Shaping a minibinder against a Chitinophaga methyltransferase family protein

How can a helical binder cover a surface where greasy side chains sit among polar groups and charges? The helix and strand at this site on a Chitinophaga methyltransferase family protein pose that problem: burying hydrocarbon is rewarding, while burying an unpartnered polar group is costly. All structures and binding effects here come from computation rather than measurement.

Target sequence: MTNPFDMDEQQAKDLAAQLGKPQGEDGLKVADHMHVNNGEMSKHAIDVLNISEQDVILEIGPGNGGHAPYAIAKAAGTTYYGIDISATMVAAAKEKNTELIAANRAHFQLGDGITLPYQASFFNKVFTVNTLYFWQDYAQQLAEINRVMQPGGILCIAIRSKSFMEKLPFTKFGFRMFEANDVITLLLENGFTPMHVVKATEEGTTNSGEKFEKDRLLILATPVKGK

Starting binder: SKIRAIIEILESLINIVDYADDIQELLKVIYKILKRRGFDEDAKAVREEIEKMDRKDAGKSKARQRKSFKNFLEFLIRKLREIERQ

Structure prediction before any mutation:
Amino acid sequence: MTNPFDMDEQQAKDLAAQLGKPQGEDGLKVADHMHVNNGEMSKHAIDVLNISEQDVILEIGPGNGGHAPYAIAKAAGTTYYGIDISATMVAAAKEKNTELIAANRAHFQLGDGITLPYQASFFNKVFTVNTLYFWQDYAQQLAEINRVMQPGGILCIAIRSKSFMEKLPFTKFGFRMFEANDVITLLLENGFTPMHVVKATEEGTTNSGEKFEKDRLLILATPVKGK
Amino acid sequence: SKIRAIIEILESLINIVDYADDIQELLKVIYKILKRRGFDEDAKAVREEIEKMDRKDAGKSKARQRKSFKNFLEFLIRKLREIERQ
Repeated sequence: MTNPFDMDEQQAKDLAAQLGKPQGEDGLKVADHMHVNNGEMSKHAIDVLNISEQDVILEIGPGNGGHAPYAIAKAAGTTYYGIDISATMVAAAKEKNTELIAANRAHFQLGDGITLPYQASFFNKVFTVNTLYFWQDYAQQLAEINRVMQPGGILCIAIRSKSFMEKLPFTKFGFRMFEANDVITLLLENGFTPMHVVKATEEGTTNSGEKFEKDRLLILATPVKGK
Repeated sequence: SKIRAIIEILESLINIVDYADDIQELLKVIYKILKRRGFDEDAKAVREEIEKMDRKDAGKSKARQRKSFKNFLEFLIRKLREIERQ
């Protein structure tokens, strides 16, 4: 990974645009980098879901779909769905997971970033990694996630903290950033009960070999179902 | 029940408050939830707790604020459980 702390304004704008919605060959390259750079965070988000046998799992914003096999392997009989607003990412995810799709274990769909094309009470587990910064309508998106989740299901929202993200030049363009308290209150206001917050750190390395620390916040919640 | 749903939210917040940086913001959210769901007396108690925190804000540590929050939510939970048993 190039040095995320040292780029000019045009490089920052271009990266921010691709992080929000990858397109074209540049989008494929960004998605491959994010798969590697978010690897520990994505696996951690999957681990804390406590995926059980026969669980139906949704990932919102899976990018190139590189973590679908890890989620599916957590327990016997699981089924995985990925939904992404980028047609480029959906195509990449399908190509990367052809065997799982053929086995009817993985499904990938193009979404609109607002609604979820699934029936009510379909998913046991829902997770999303590094997407919250780009949601267009938090209340509507959370209402849709609530609708498609089974009672007693688990949602995991995984992000980097605002304190970390503010240091990066590209987050000046089109990012909303959050601390744990911000996500807790957003969930409470929009039909979820927060259950647990996990904080962790990991080491990153620039292309020049410089070490830096990046964090992650995983907020777990269960849907409050209406009568 | 509506009361049980509120109790579960309050119990959850006790468990996660150590990860929250703004206790007063959490109380304001709890106030809105209680008002929206018709728990006016309990919402008034929350508003009064917010006002107490403002008056005693000088020199307060995060640890003291979190403990006060937990104690107050435990009080609300006990009150709501008494109502639920009736």

The binder has 86 residues, so every higher number belongs to the target. Initially, its first helix places L13 against target L188, I16 against I184, P194 and H196, and Y19 against V197 and K199, while S12 hydrogen-bonds to the P194 backbone. On its second helix, V29 meets T185 and L188, I33 meets L188, and K32 forms a salt bridge with E189. Each mutant is compared with its parent, the best design so far.

1. Q: Any binding benefit from K79R? A: Yes, a predicted benefit, and the mutant becomes the parent. Neither side chain at this fourth-helix position steadily touches the target. Elsewhere, I9 gains contact with T193 and D22 a backbone hydrogen bond with N181, while S12 loses its bond to P194. Any effect is presumably indirect.

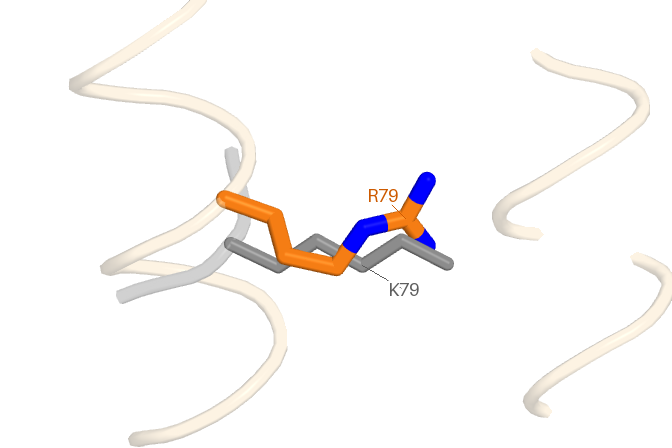
K79R, with no target residue near enough to draw; close-ups show old side chains in gray, new ones in orange and target residues in blue. Here and below, any dashes link polar atoms that lie close in one sampled model; only those that persist from model to model count as bonds in the text.

2. Q: Does S12A/Y19A/D21S give better affinity than the parent has? A: Yes, better predicted affinity, and all three carry forward. S12 only grazed T193 and P194, whereas A12 rests on M195, a suitably nonpolar partner. A19 keeps V197 but gives up K199, and loop residue S21 preserves the backbone hydrogen bond with N181. I9 loosens from T193. No single replacement can be credited.

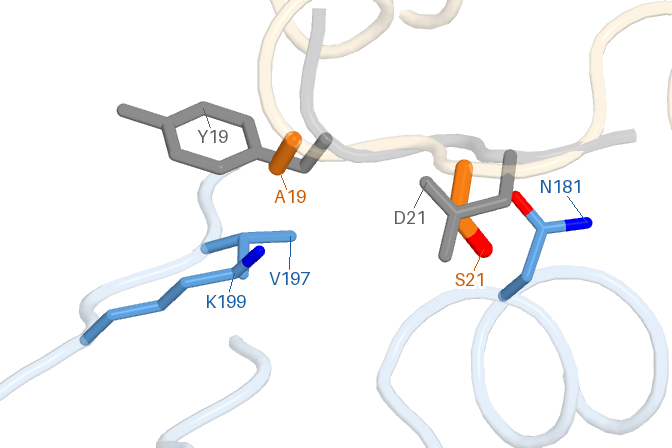
Y19A and D21S with target N181, V197 and K199.

3. Q: What's the verdict on E8N/I9Q/I33Y? A: Unfavourable, with much weaker predicted binding. N8 loses a faint touch on T193, and Y33, like the isoleucine, only brushes L188. Q9 turns slight contacts with L188 and T193 into close ones and hydrogen-bonds to T193 and the F192 backbone. A19 gains a backbone hydrogen bond with K199, while V29 loses E189. The added bonds may not repay the cost of stripping water from polar groups.

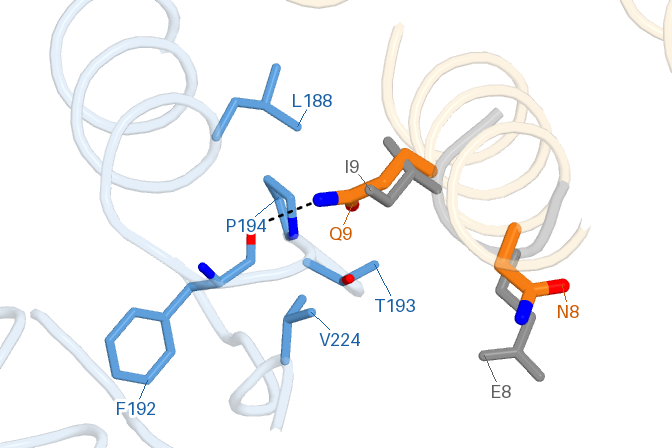
I9Q and E8N with target L188, F192, T193, P194 and V224.

4. Q: Any binding benefit from A19V? A: None. It's a large predicted liability. Valine keeps alanine's contact with V197 and adds K199, but I16 loses H196. A side chain branched at its beta carbon may suit the end of the first helix poorly, or nudge it out of position.

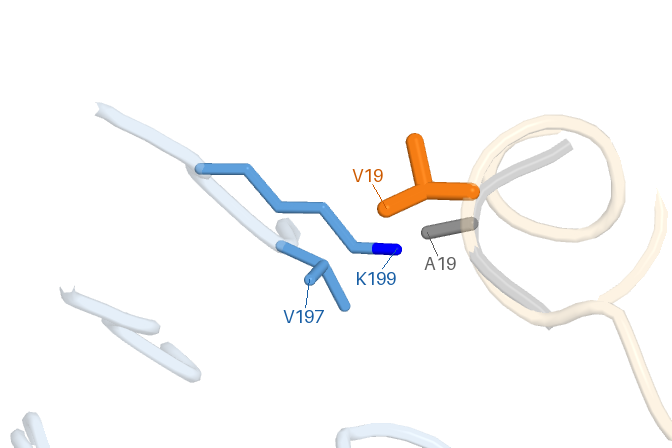
A19V with target V197 and K199.

5. Q: Does A19G improve on the parent's affinity? A: No, computed affinity is far poorer, and the mutant cannot be reliably placed on the target. Glycine removes the methyl group that touched V197 and tends to loosen helices; either could explain the loss.

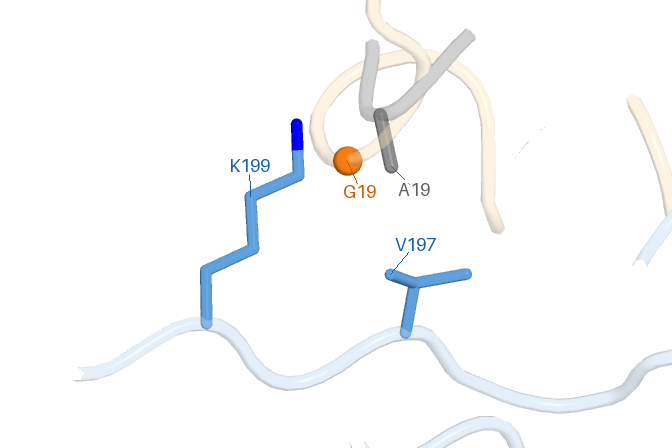
A19G with target V197 and K199.

6. Q: What's the verdict on L26A? A: Unfavourable: modelled binding is much weaker, with no dependable bound arrangement. This second-helix leucine only skimmed N181, I184 and T185, so its contacts hardly explain the drop. Its bulk may support the binder's own fold beside the interface.

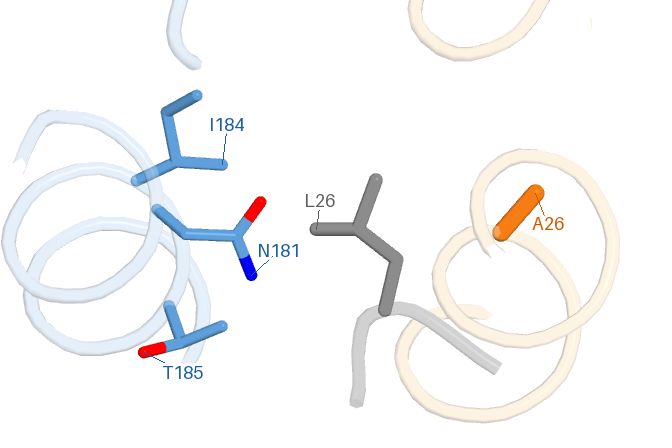
L26A laid onto the parent's pose, with target N181, I184 and T185.

7. Q: Any binding benefit from D22N/E25N/L26V? A: None. It's predicted to be a severe liability. In the parent, D22 has a backbone hydrogen bond with N181, while E25 and L26 lightly touch the target helix. The mutant's placement is uncertain. Removing two negative charges or shortening residue 26 could be responsible.

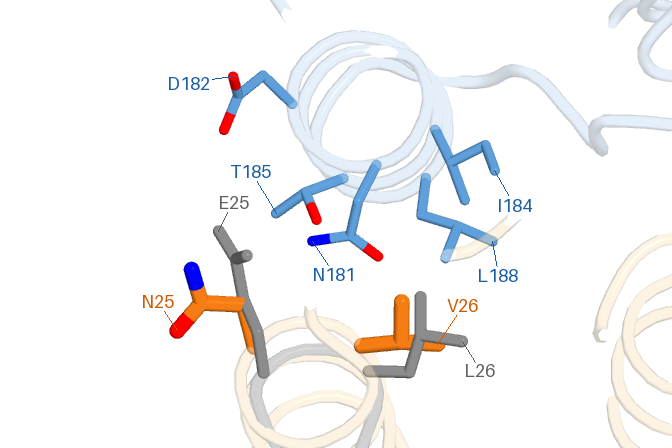
L26V and E25N with target N181, D182, I184, T185 and L188.

8. Q: Does V29I give better affinity than the parent has? A: No, far poorer predicted affinity. Valine fitted against T185, L188 and E189, but with isoleucine no trustworthy complex emerges. In this parent, the extra carbon may be hard to accommodate where the helices meet.

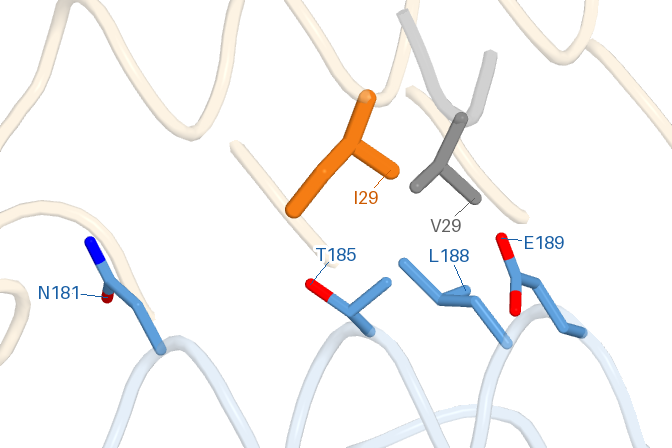
V29I with target N181, T185, L188 and E189.

9. Q: What's the verdict on S21G? A: Unfavourable, with much weaker binding expected. Residue 21 loses its backbone hydrogen bond with N181, and V29 loses E189. Both aspartate and serine supported that bond, suggesting that glycine leaves the loop too flexible to hold it.

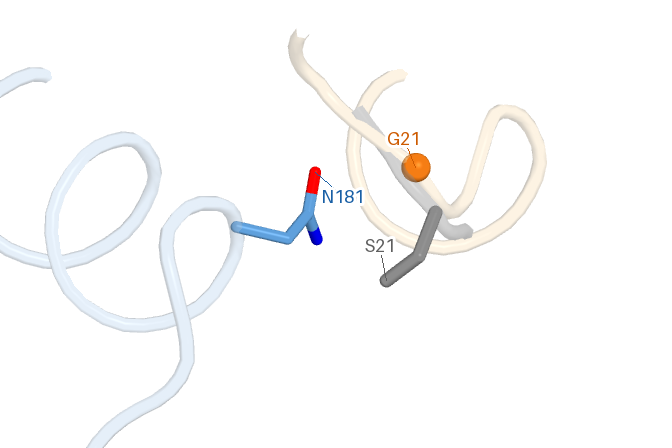
S21G with target N181.

10. Q: Any binding benefit from I16M/A20T/E25Y? A: None. It's a major computed liability, leaving the binding geometry unresolved. I16 had nestled among I184, P194, M195 and H196, while A20 and E25 just reached the target helix. Reshaping a central contact while enlarging peripheral residues may spoil the fit, but the effects cannot be separated.

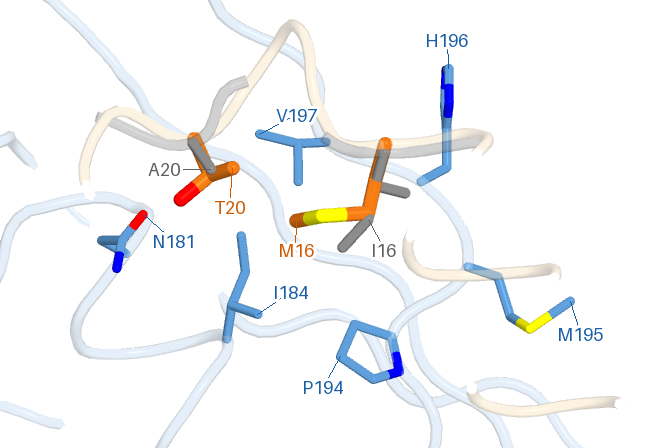
I16M and A20T laid onto the parent's pose, with target N181, I184 and P194 through V197.

11. Q: Does L26I improve on the parent's affinity? A: Yes, predicted affinity is far better, and this becomes the parent. Where leucine only skimmed the target, isoleucine sits against N181 and I184. I9 regains T193, and I16 trades M195 for V197. Moving the branch toward the backbone preserves hydrophobic volume and apparently seats both helices better.

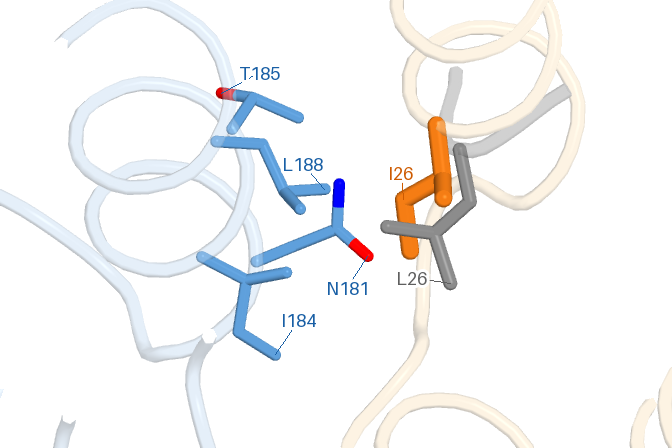
L26I with target N181, I184, T185 and L188.

12. Q: What's the verdict on I23F/R66K/K70I? A: Favourable: predicted binding improves, and all three are kept. Position 23 lies in the second helix and the others in the fourth. None steadily touches the target before or after, so contacts don't explain the gain. An effect on the binder's own fold is possible.

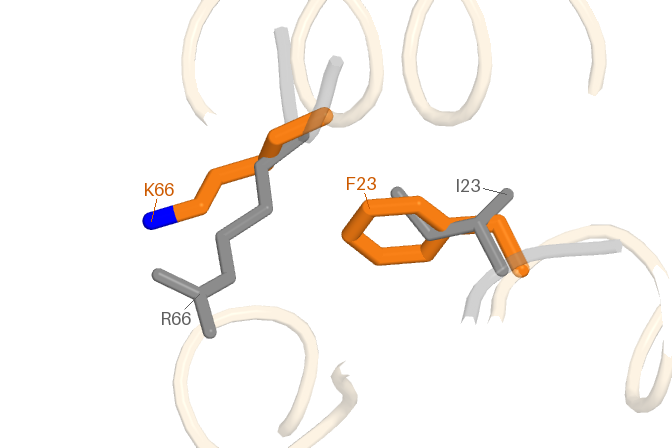
I23F and R66K, with no target residue near enough to draw.

13. Q: Any binding benefit from A5Q/V29I/I30V? A: No benefit and no harm are predicted, so the parent stays. Q5 hydrogen-bonds to the target's K225 backbone, where alanine had no lasting contact. I29 keeps valine's partners, and residue 30 remains off the interface. E25 gains a hydrogen bond to N181 and contact with T185, yet these additions bring no net advantage.

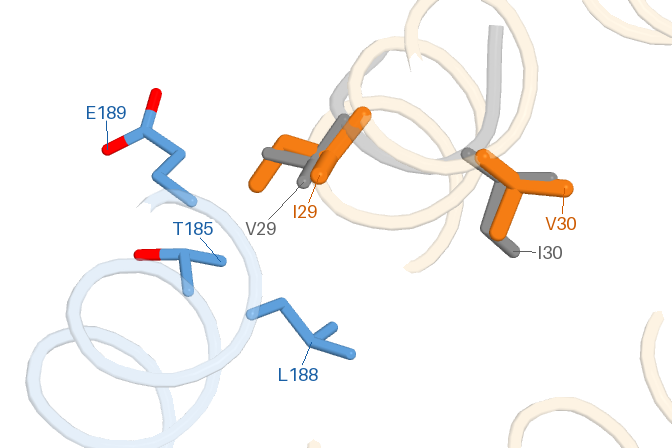
V29I and I30V with target T185, L188 and E189.

14. Q: Does V29I alone give better affinity than the current parent has? A: No, about equal predicted affinity, and valine stays. I29 still meets T185, L188 and E189. E25 engages N181 and T185, but I26 loses I184 and the K32 salt bridge to E189 breaks. The same replacement was very costly in mutant 8, so its effect seems to depend on the intervening changes, perhaps nearby L26I.

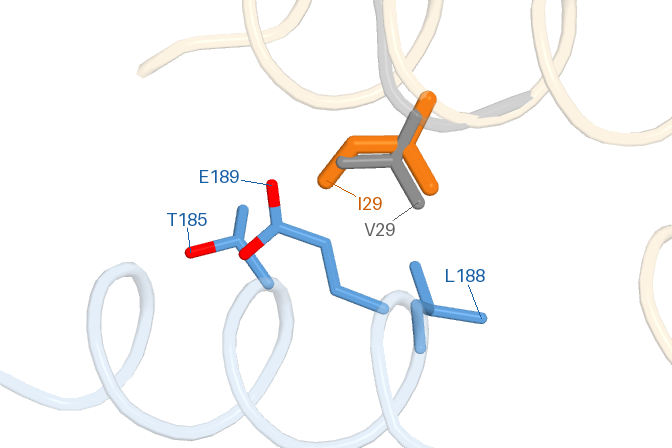
V29I with target T185, L188 and E189.

15. Q: What's the verdict on I9V/A12D/E25H? A: Unfavourable, with much weaker modelled binding. V9 retains T193, D12 touches T193 as well as M195, and H25 lies closer against T185 than glutamate did. However, I26 loses I184 and K32 its salt bridge. Placing a charge beside nonpolar M195 is a plausible cost, though it is not tested alone.

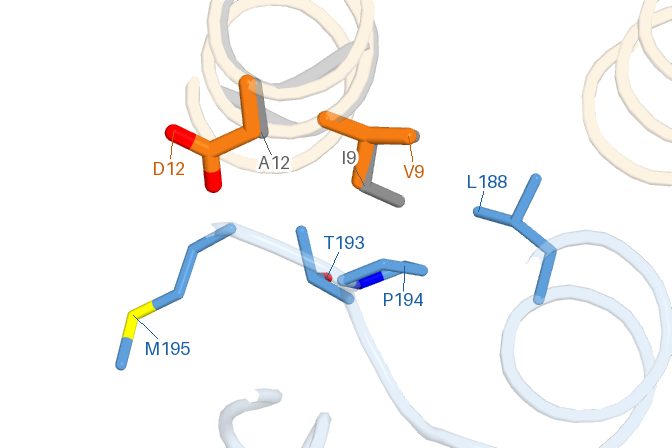
A12D and I9V with target L188, T193, P194 and M195.

16. Q: Any binding benefit from A19L/S21T/I33L? A: None. It's a large predicted liability. T21 keeps the backbone bond with N181, and residue 33 still only brushes L188. L19 adds K199 to its V197 contact, while I16 loses V197. This echoes A19V, suggesting that bulk at 19 disturbs I16, although the other replacements may contribute.

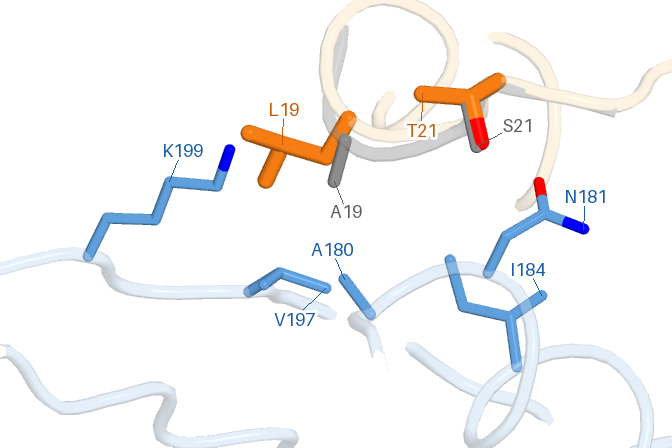
A19L and S21T with target A180, N181, I184, V197 and K199.

17. Q: Does I16M improve on the parent's affinity? A: No, predicted affinity is poorer. Methionine keeps I184, P194 and M195 but loses isoleucine's contacts with H196 and V197. A flexible, unbranched chain seems to cover this stretch of strand less well.

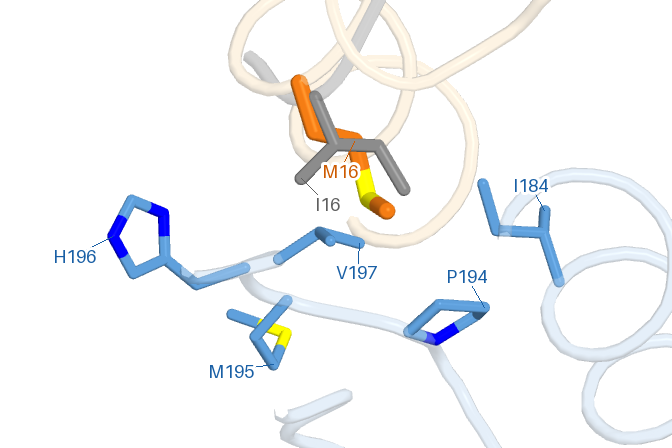
I16M with target I184, P194, M195, H196 and V197.

The best design is mutant 12, which carries S12A/Y19A/D21S/I23F/L26I/R66K/K70I/K79R. It is predicted to bind far better than the start, with a confidently modelled interface.

Final binder: SKIRAIIEILEALINIVDAASDFQEILKVIYKILKRRGFDEDAKAVREEIEKMDRKDAGKSKARQKKSFINFLEFLIRRLREIERQ

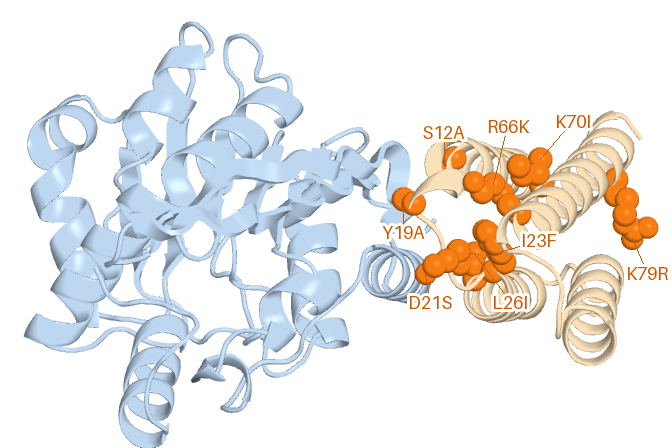
The final complex, with the target pale blue, the binder pale orange and side chains that differ from the start as orange spheres.

The predictions favour a closely fitted, mostly nonpolar binder face. On the first helix, I16 spans target I184 and P194 through V197, flanked by I9 on T193, A12 on M195, L13 on L188 and A19 on V197. On the second, isoleucine is preferred at 26, against I184, and valine suffices at 29, against T185, L188 and E189. Polar links complete the interface: backbone hydrogen bonds join binder S21 and D22 to target N181, and positively charged K32 pairs with E189.

The predictions argue against glycine at 19 or 21, valine at 19, alanine at 26 and methionine at 16. Leucine at 19, valine at 26, glutamine at 9 and aspartate at 12 are suspect too, but only from combined replacements. Isoleucine at 29 is neutral at best. Extra contacts alone do not assure better predicted binding, so judge each replacement also by what its neighbours lose.